# Matching a Nanobody to a Mixed Polar and Greasy Surface

How does a small binding domain hold a surface that is partly greasy and partly polar? The target here is a lipoprotein from Bacillus, and the site in question poses that problem. Strand residues W49, L72 and V74 offer hydrophobic surface. Around them lie the polar side chain of Q76, the imidazoles of H84 and H85, and the positively charged K51 and K93. A binder must cover the first group without leaving the second poorly partnered.

The binder is a nanobody, a single antibody domain that recognizes its target mainly through three loops, CDR1, CDR2 and CDR3. Residues in both chains are numbered sequentially along the sequences shown. No binding has been measured for any of these designs: the structures and the outcomes alike are computed predictions.

Target sequence: MTRTIWTCLFMLLLATSLCACQSVQQFESKRPSAEEVLALDEQADLFQWGKTVYEANVDWTHQLTVTKDQQLGVIQKTAAKHFHHGTATHLKKGTAIYSVKERNDLLIAELNGQIIIYAAHAEG

Starting nanobody: QVKLEESGGGLVQAGGSLRLSCAASGSTSDLVAMGWFRQAPGKEREFVADINLEVGSTYYADSVKGRFTIYRDNYKNTVYLQMNSLKPEDTAVYYCNAFSRYSPDPYWGQGTQVTVSS

This is the structural model for those sequences.
Amino acid sequence: MTRTIWTCLFMLLLATSLCACQSVQQFESKRPSAEEVLALDEQADLFQWGKTVYEANVDWTHQLTVTKDQQLGVIQKTAAKHFHHGTATHLKKGTAIYSVKERNDLLIAELNGQIIIYAAHAEG
Amino acid sequence: QVKLEESGGGLVQAGGSLRLSCAASGSTSDLVAMGWFRQAPGKEREFVADINLEVGSTYYADSVKGRFTIYRDNYKNTVYLQMNSLKPEDTAVYYCNAFSRYSPDPYWGQGTQVTVSS
Repeated sequence: MTRTIWTCLFMLLLATSLCACQSVQQFESKRPSAEEVLALDEQADLFQWGKTVYEANVDWTHQLTVTKDQQLGVIQKTAAKHFHHGTATHLKKGTAIYSVKERNDLLIAELNGQIIIYAAHAEG
Repeated sequence: QVKLEESGGGLVQAGGSLRLSCAASGSTSDLVAMGWFRQAPGKEREFVADINLEVGSTYYADSVKGRFTIYRDNYKNTVYLQMNSLKPEDTAVYYCNAFSRYSPDPYWGQGTQVTVSS
């Protein structure tokens, strides 16, 4: 009788430990805030559009051919903190933001006739 | 999933005023920004103004600064464009757009005509 009770308690403890570990691993897929990105790289060139952070100079974008689509809006504010839709670290207020025909995980800023590609910080 | 309906367009004399409304319906709790664009005949659609629905900040195209005011109601489902000191150059179809936090691509309304006579 007493051996059976102890074995059941041990198995329950193992099951709870495994569930906790699995729950922690799922946080890696969450989209980072601008503050979280800047905590890892204070010099990041980024802006927030909607709830998504877009960053310039991302290696995988350098070889892409992108086609400017429609203007979505403009950068509303340049700031290092207090990010909301249209807040950028480097882009000036009024900078036009465009969609990209080929992909929805990229946006374009247009400066002096030059385009800058910004890539979404997605969950994965 | 979100539908936008513009209203309040019409014919007005130069120097007059109009107020446009954009009512959002559907899954509106996910909207983070709304704005206005306009398209005159033979021209590309151009940015007019937008408002951040989370914090209330606004931005205006230079051509409308000081004349147009964008604002929202208390429920954040309707955005207005107050257009004062209207000029013939403001004649266009005015389109509302809105952004969900889930996609960079906006929802668009069907447009409302504004005609400013000299």

The starting nanobody has no reliably predicted placement on the target, so its contacts cannot be read with any trust. Each variant below is built on the running best and compared with it.

## 1. V55S/P104F

The first variant joins two binder mutations, V55S in CDR2 and P104F in CDR3. It scores below the starting design, which remains the running best.

V55S trades a hydrocarbon side chain for a small hydroxyl, while P104F replaces a compact ring with a large aromatic one. Neither the old residues nor the new ones have a trustworthy position against the target. The contacts therefore cannot explain the drop, and the two mutations cannot be judged separately.

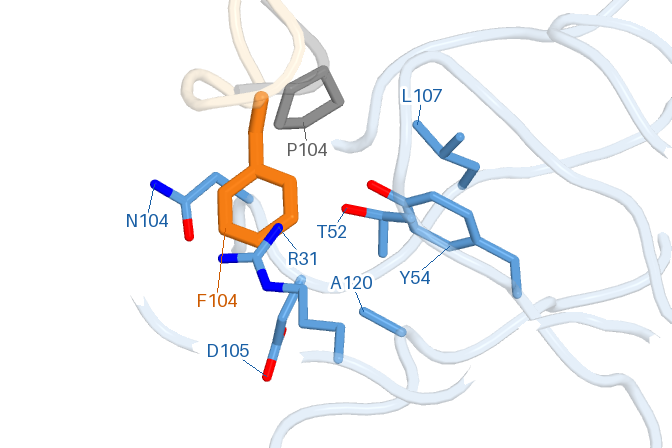
Close-up of P104F in the binder, with the old side chain gray, the new one orange and nearby target residues, including R31, Y54 and L107, in blue. Dashes in these pictures mark polar contacts in a single prediction; the text follows the consensus of the predictions, so the two can differ.

## 2. V55T

V55T changes the same CDR2 position alone, and predicted binding is greatly improved. T55 is carried forward in the new running best.

The complex now has a confident predicted placement, in which the binder's T55 rests against the target's H84. Threonine is close to valine in size and shape but carries a hydroxyl in place of one methyl. That added polarity may suit a position beside a histidine better than a purely hydrocarbon side chain does. The modelled contact is one of packing, with no hydrogen bond reported.

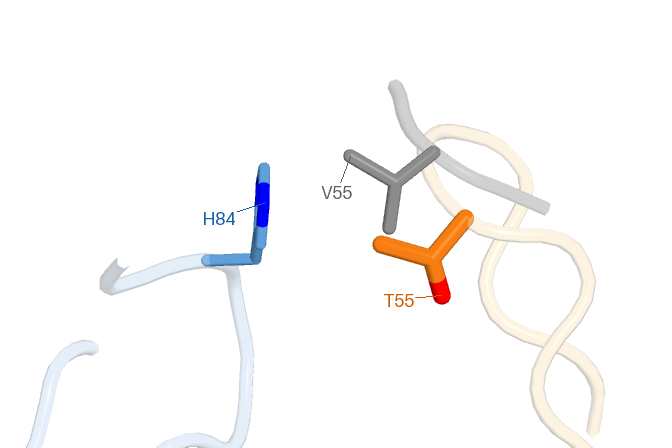
Close-up of V55T in the binder beside H84 of the target.

## 3. S100Q

S100Q, in CDR3, sharply reduces predicted binding. The running best keeps S100.

In the running best, S100 makes only a slight contact with the target's G50. With glutamine there, the confident placement disappears, and no contact can be assigned to the new side chain. Glutamine is much larger than serine, so crowding is a possible cause, though without a dependable model it remains a guess.

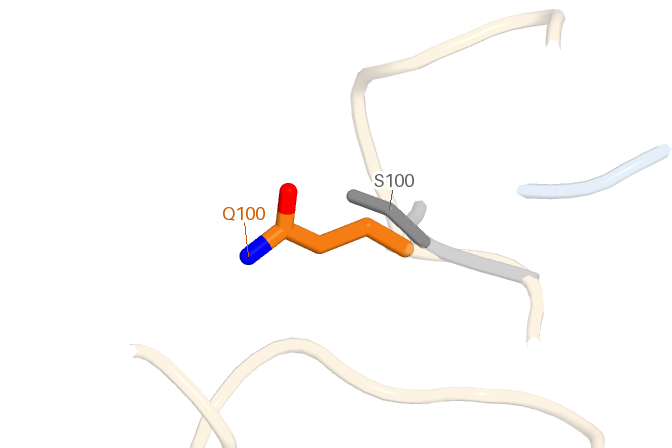
Close-up of S100Q in the binder, where no target residue is close enough to be drawn.

## 4. N52D/R101K

This variant pairs N52D in CDR2 with R101K in CDR3, and it scores far below the running best. Neither mutation is kept.

Before the change, N52 is well occupied: its side chain hydrogen-bonds to the target's Q76, lies against that same residue, and also hydrogen-bonds to the backbone of H85. R101 contributes a hydrogen bond between its own backbone and that of K51. The variant has no confident placement, so all of these contacts are lost from view. Asparagine can both donate and accept hydrogen bonds, whereas aspartate normally only accepts, so N52D may be costly here. The pairing, however, leaves each mutation's share unknown.

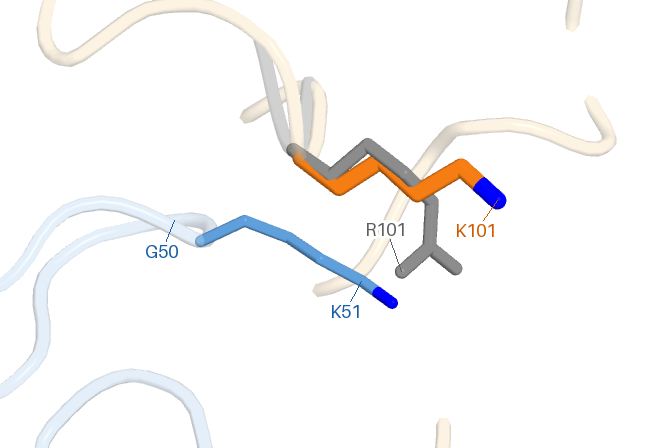
Close-up of R101K in the binder, with G50 and K51 of the target.

## 5. T55P

T55P returns to the CDR2 position beside H84, and predicted binding is much reduced. T55 stays.

The threonine's contact with H84 is gone, along with any confident placement of the binder. Proline has no hydroxyl, and its ring restricts the backbone. Either property could plausibly unsettle the loop at this point, and the prediction does not say which matters more.

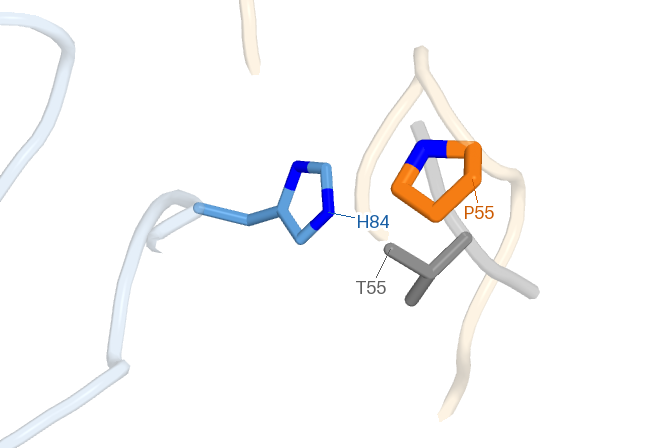
Close-up of T55P in the binder beside H84 of the target.

## 6. R101E

R101E reverses the charge of a CDR3 side chain, and predicted binding is improved. E101 joins T55 in the running best.

The backbone-to-backbone hydrogen bond with the target's K51 survives the change. What is new is that the side chain of E101 also lies against K51, while neighboring Y102 gives up its own contact with that lysine. A negative side chain should be more at ease beside a lysine than a positive one, which offers a reasonable explanation for the gain.

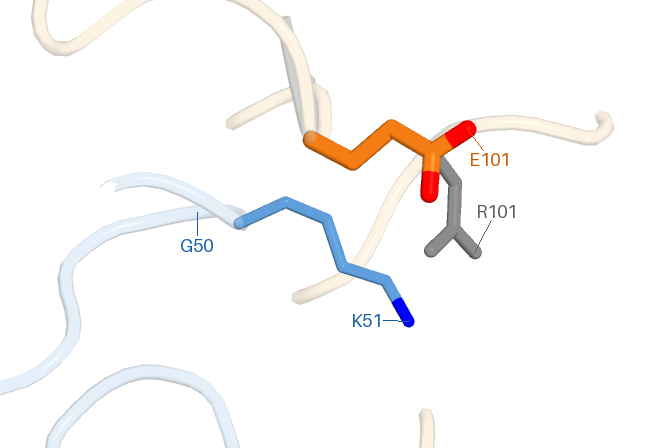
Close-up of R101E in the binder, with G50 and K51 of the target.

## 7. P104W

P104W places a large aromatic side chain near the end of CDR3. The variant scores below the running best, and P104 is retained.

P104 sits against the target's L107. Its replacement, W104, reaches a different group, N104, D105, A120 and A122, and the framework residue F47 gains a contact with G73. Elsewhere, N52 no longer lies against Q76, and the N97 side chain loses its hydrogen bond to the backbone of L72. The larger surface covered by tryptophan may not repay those losses.

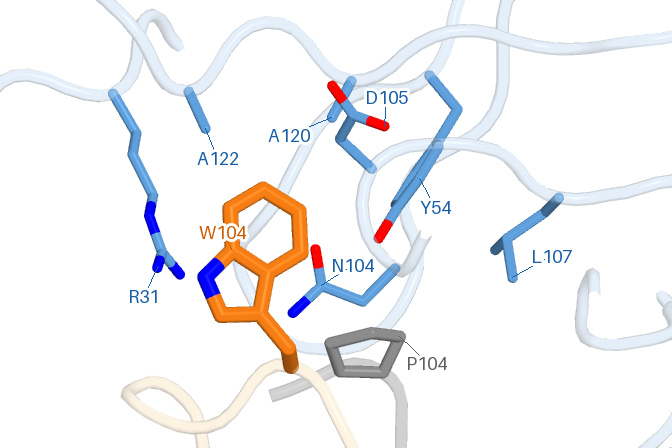
Close-up of P104W in the binder, with target residues including N104, D105, L107, A120 and A122.

## 8. D50S

With D50S, at the start of CDR2, predicted binding is reduced. D50 remains in the running best.

D50 hydrogen-bonds to the target's Q76, and so does S50. The listed contacts therefore do not account for the lower score. Serine is smaller than aspartate and has no charge, but nothing in the model shows which difference matters.

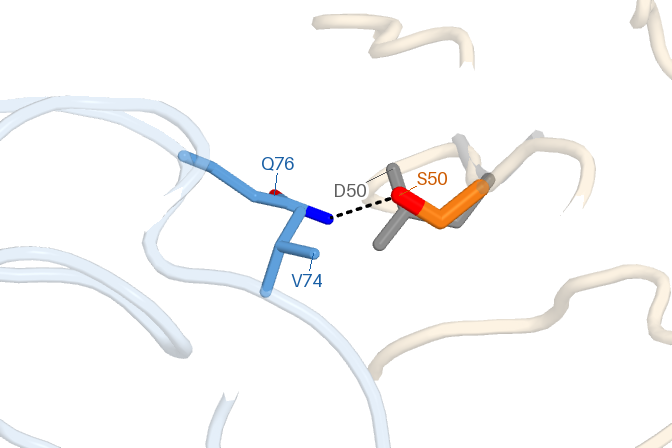
Close-up of D50S in the binder, with V74 and Q76 of the target.

## 9. D50N

D50N tests an amide at the same position, and it too scores below the running best. D50 is kept again.

The hydrogen bond to Q76 is once more preserved. This time there are losses nearby: N52 no longer lies against Q76, and N97 loses its hydrogen bond to the backbone of L72. Asparagine is almost the same size as aspartate but neutral. Since both neutral replacements lower the score, the negative charge may be useful here, although no charged partner for D50 appears in the model.

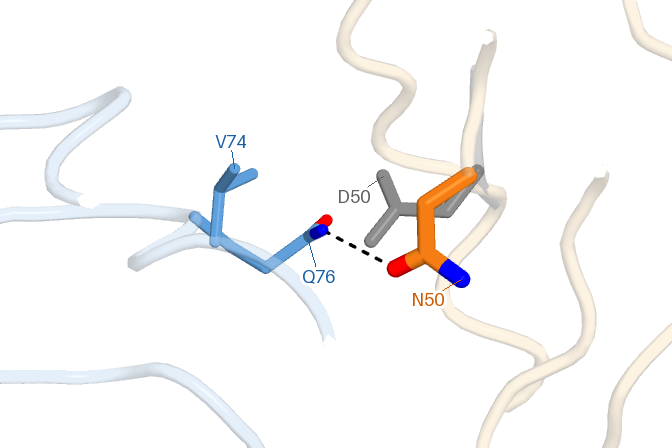
Close-up of D50N in the binder, with V74 and Q76 of the target.

## 10. E54Q/Y59H

Two CDR2 mutations, E54Q and Y59H, are made together, and predicted binding falls steeply. Both are dropped.

E54 begins in a salt bridge with the target's K51. Q54, which is neutral, cannot maintain it and only grazes H84 and H85. At the other position, H59 keeps all of the tyrosine's contacts, with V74, K93 and G94. The lost charge pairing is the more visible change, but this variant alone cannot divide the blame.

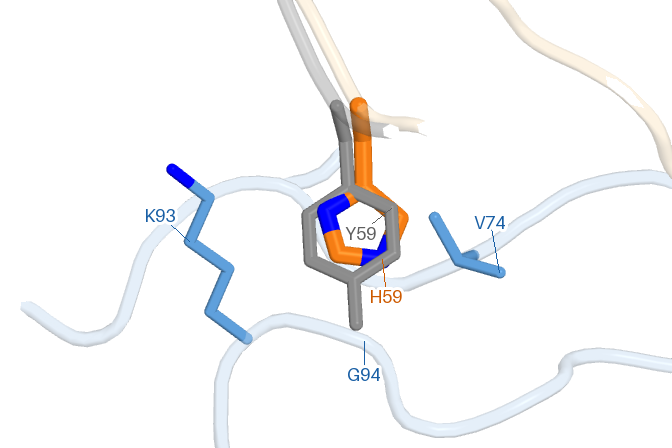
Close-up of Y59H in the binder, with V74, K93 and G94 of the target.

## 11. Y59H

Y59H is now made without its former partner. Predicted binding is reduced, though less severely than in the pair, and Y59 stays for now.

H59 still rests against V74 and K93 but loses G94, perhaps because histidine is the smaller aromatic. The comparison also clarifies the previous variant. Both start from the same running best, so adding E54Q to Y59H deepens the predicted loss, which fits a useful role for the E54 salt bridge with K51.

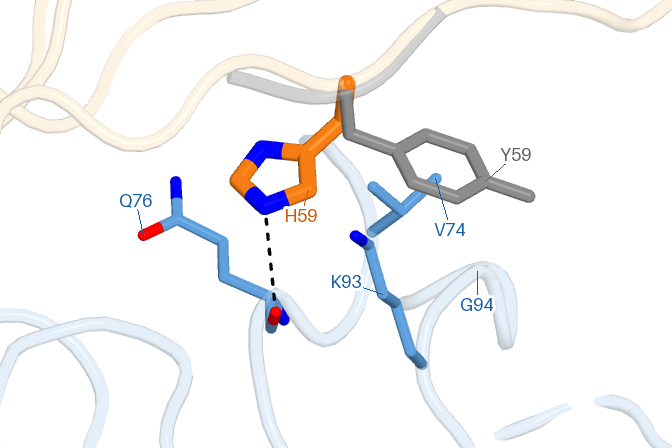
Close-up of Y59H in the binder, with V74, Q76, K93 and G94 of the target.

## 12. Y59G/F99S

Y59G in CDR2 and F99S in CDR3 each remove an aromatic side chain. The variant scores below the running best, and neither mutation is carried forward.

Y59 had covered V74, K93 and G94, whereas G59 only brushes V74. F99 had lain across W49, L72 and H85, and S99 keeps only a faint contact with H85. N97 also loses its hydrogen bond to the L72 backbone. There are gains, with F47 reaching Q71 and G73 and E54 hydrogen-bonding to H84, but they do not rescue the score. Loss of hydrophobic cover is a likely factor, though it cannot be assigned to one position.

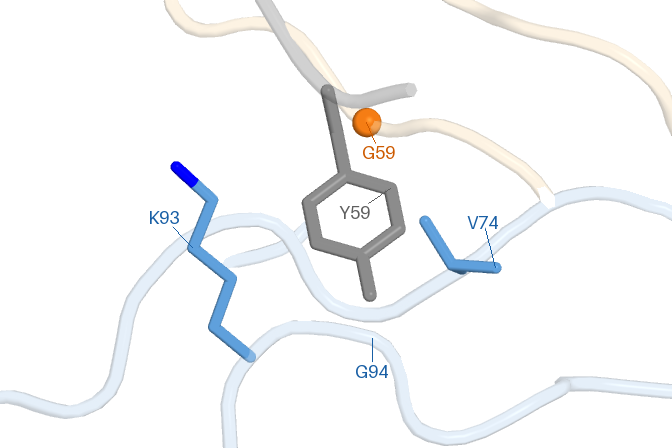
Close-up of Y59G in the binder, with V74, K93 and G94 of the target.

## 13. A33S/Y59S

A33S in CDR1 is combined with Y59S in CDR2, and predicted binding is improved. Both serines enter the running best, alongside T55 and E101.

S33 still rests against H85, as A33 did, and adds a hydrogen bond to Q76. S59 has only light contact with V74, I75, Q76 and K93, far less than the tyrosine made. Next to it, the backbone of T58 gains a hydrogen bond to K93, while N52 gives up its packing against Q76. A hydroxyl facing a polar glutamine is a sensible source of gain, but the two mutations arrive together and the credit is not yet divided.

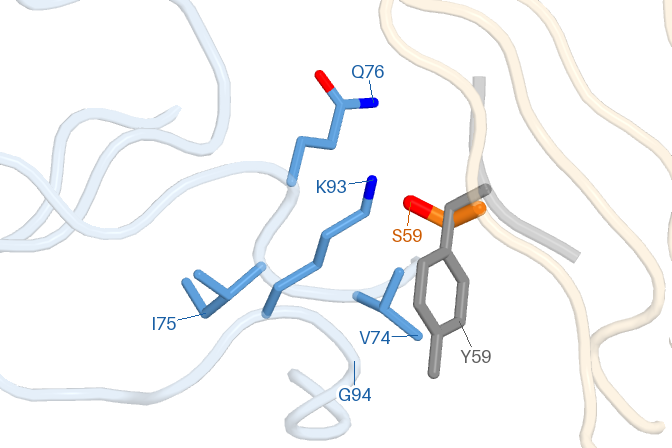
Close-up of Y59S in the binder, with V74, I75, Q76, K93 and G94 of the target.

## 14. F99G

F99G removes the CDR3 aromatic side chain on its own. Predicted binding is reduced, and F99 remains.

G99 has no lasting contact with the target, so the cover over W49, L72 and H85 is gone. The disturbance spreads: S33 loses both its hydrogen bond to Q76 and its contact with H85, and D50 no longer lies against Q76. New contacts from V32 to G50 and from F47 to G73 do not compensate. The simplest reading is that this partly greasy patch needs a substantial side chain over it.

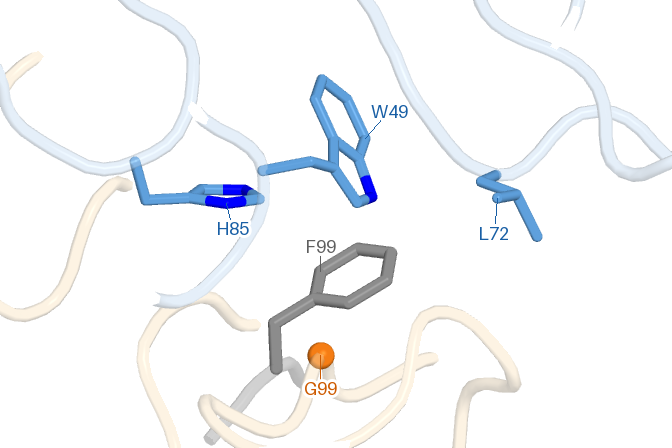
Close-up of F99G in the binder, with W49, L72 and H85 of the target.

## 15. S59Y

S59Y restores the original tyrosine while leaving S33 in place. The variant scores below the running best, so S59 stays.

Y59 regains its fuller contact with V74, K93 and G94, yet the score drops. The listed contacts do not explain this. The result does show that, with S33 present, serine is predicted to be better than tyrosine at position 59, and that a larger contact is not automatically a better one.

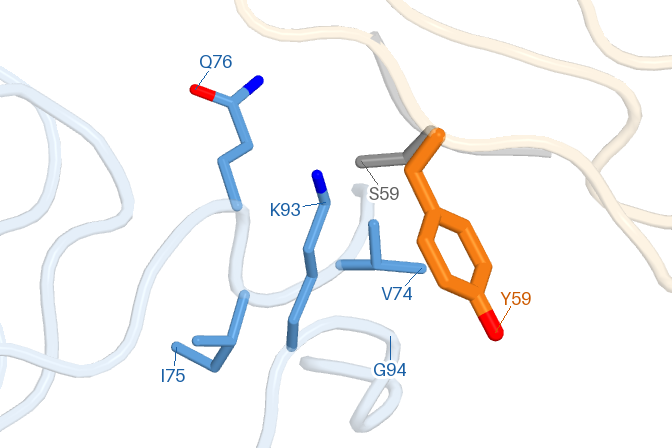
Close-up of S59Y in the binder, with V74, I75, Q76, K93 and G94 of the target.

## 16. D50L/F99L

D50L in CDR2 and F99L in CDR3 put leucine at two interface positions. Predicted binding is greatly reduced, and neither mutation is kept.

L50 still lies against Q76 but loses the hydrogen bond, as expected of a side chain with no polar group. L99 holds on to W49 and H85 but not L72. S33 loses both of its contacts, and N97 its hydrogen bond to the L72 backbone. N52 regains packing against Q76 and E54 hydrogen-bonds to the backbone of H85, without offsetting the damage. The separate costs of the two leucines remain unknown.

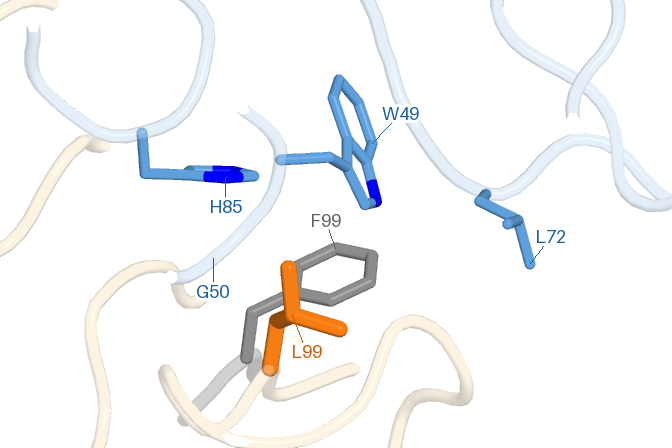
Close-up of F99L in the binder, with W49, G50, L72 and H85 of the target.

## The best design

The overall best is the variant carrying A33S, V55T, Y59S and R101E. It scores far above the starting nanobody, and its predicted interface is confident.

Final nanobody: QVKLEESGGGLVQAGGSLRLSCAASGSTSDLVSMGWFRQAPGKEREFVADINLETGSTSYADSVKGRFTIYRDNYKNTVYLQMNSLKPEDTAVYYCNAFSEYSPDPYWGQGTQVTVSS

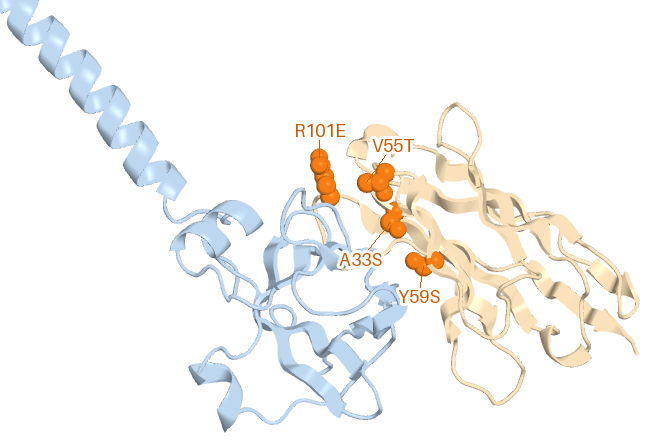
The whole final complex, with the target pale blue, the binder pale orange and the side chains that differ from the start shown as orange spheres.

## What this target wants from a binder

The predictions favor a polar CDR2 over Q76 and the histidines. Position 50 favors aspartate: serine and asparagine each lower the score even though they keep the hydrogen bond to Q76. N52 bonds to Q76 and to the H85 backbone and is best left alone, although its one replacement was tested only in a pair. Position 55 favors threonine beside H84, and proline should be avoided.

In CDR3, position 99 calls for a large aromatic side chain over W49, L72 and H85. Glycine alone is worse there, while serine and leucine fail only in combinations. Position 101 favors a negative side chain facing K51, and in the final model E101 forms a salt bridge with that lysine. E54 also appears worth keeping, though its own salt bridge with K51 is absent from the final contacts.

Small side chains suit several other places. Serine is favored at position 59 once S33 is present, and S33 itself bonds to Q76, although its separate benefit is unproven. Position 100 does not favor glutamine, nor position 104 tryptophan. The broader caution is to avoid adding bulk for its own sake: on this surface, the predictions favor well-matched polarity and charge around one well-placed aromatic.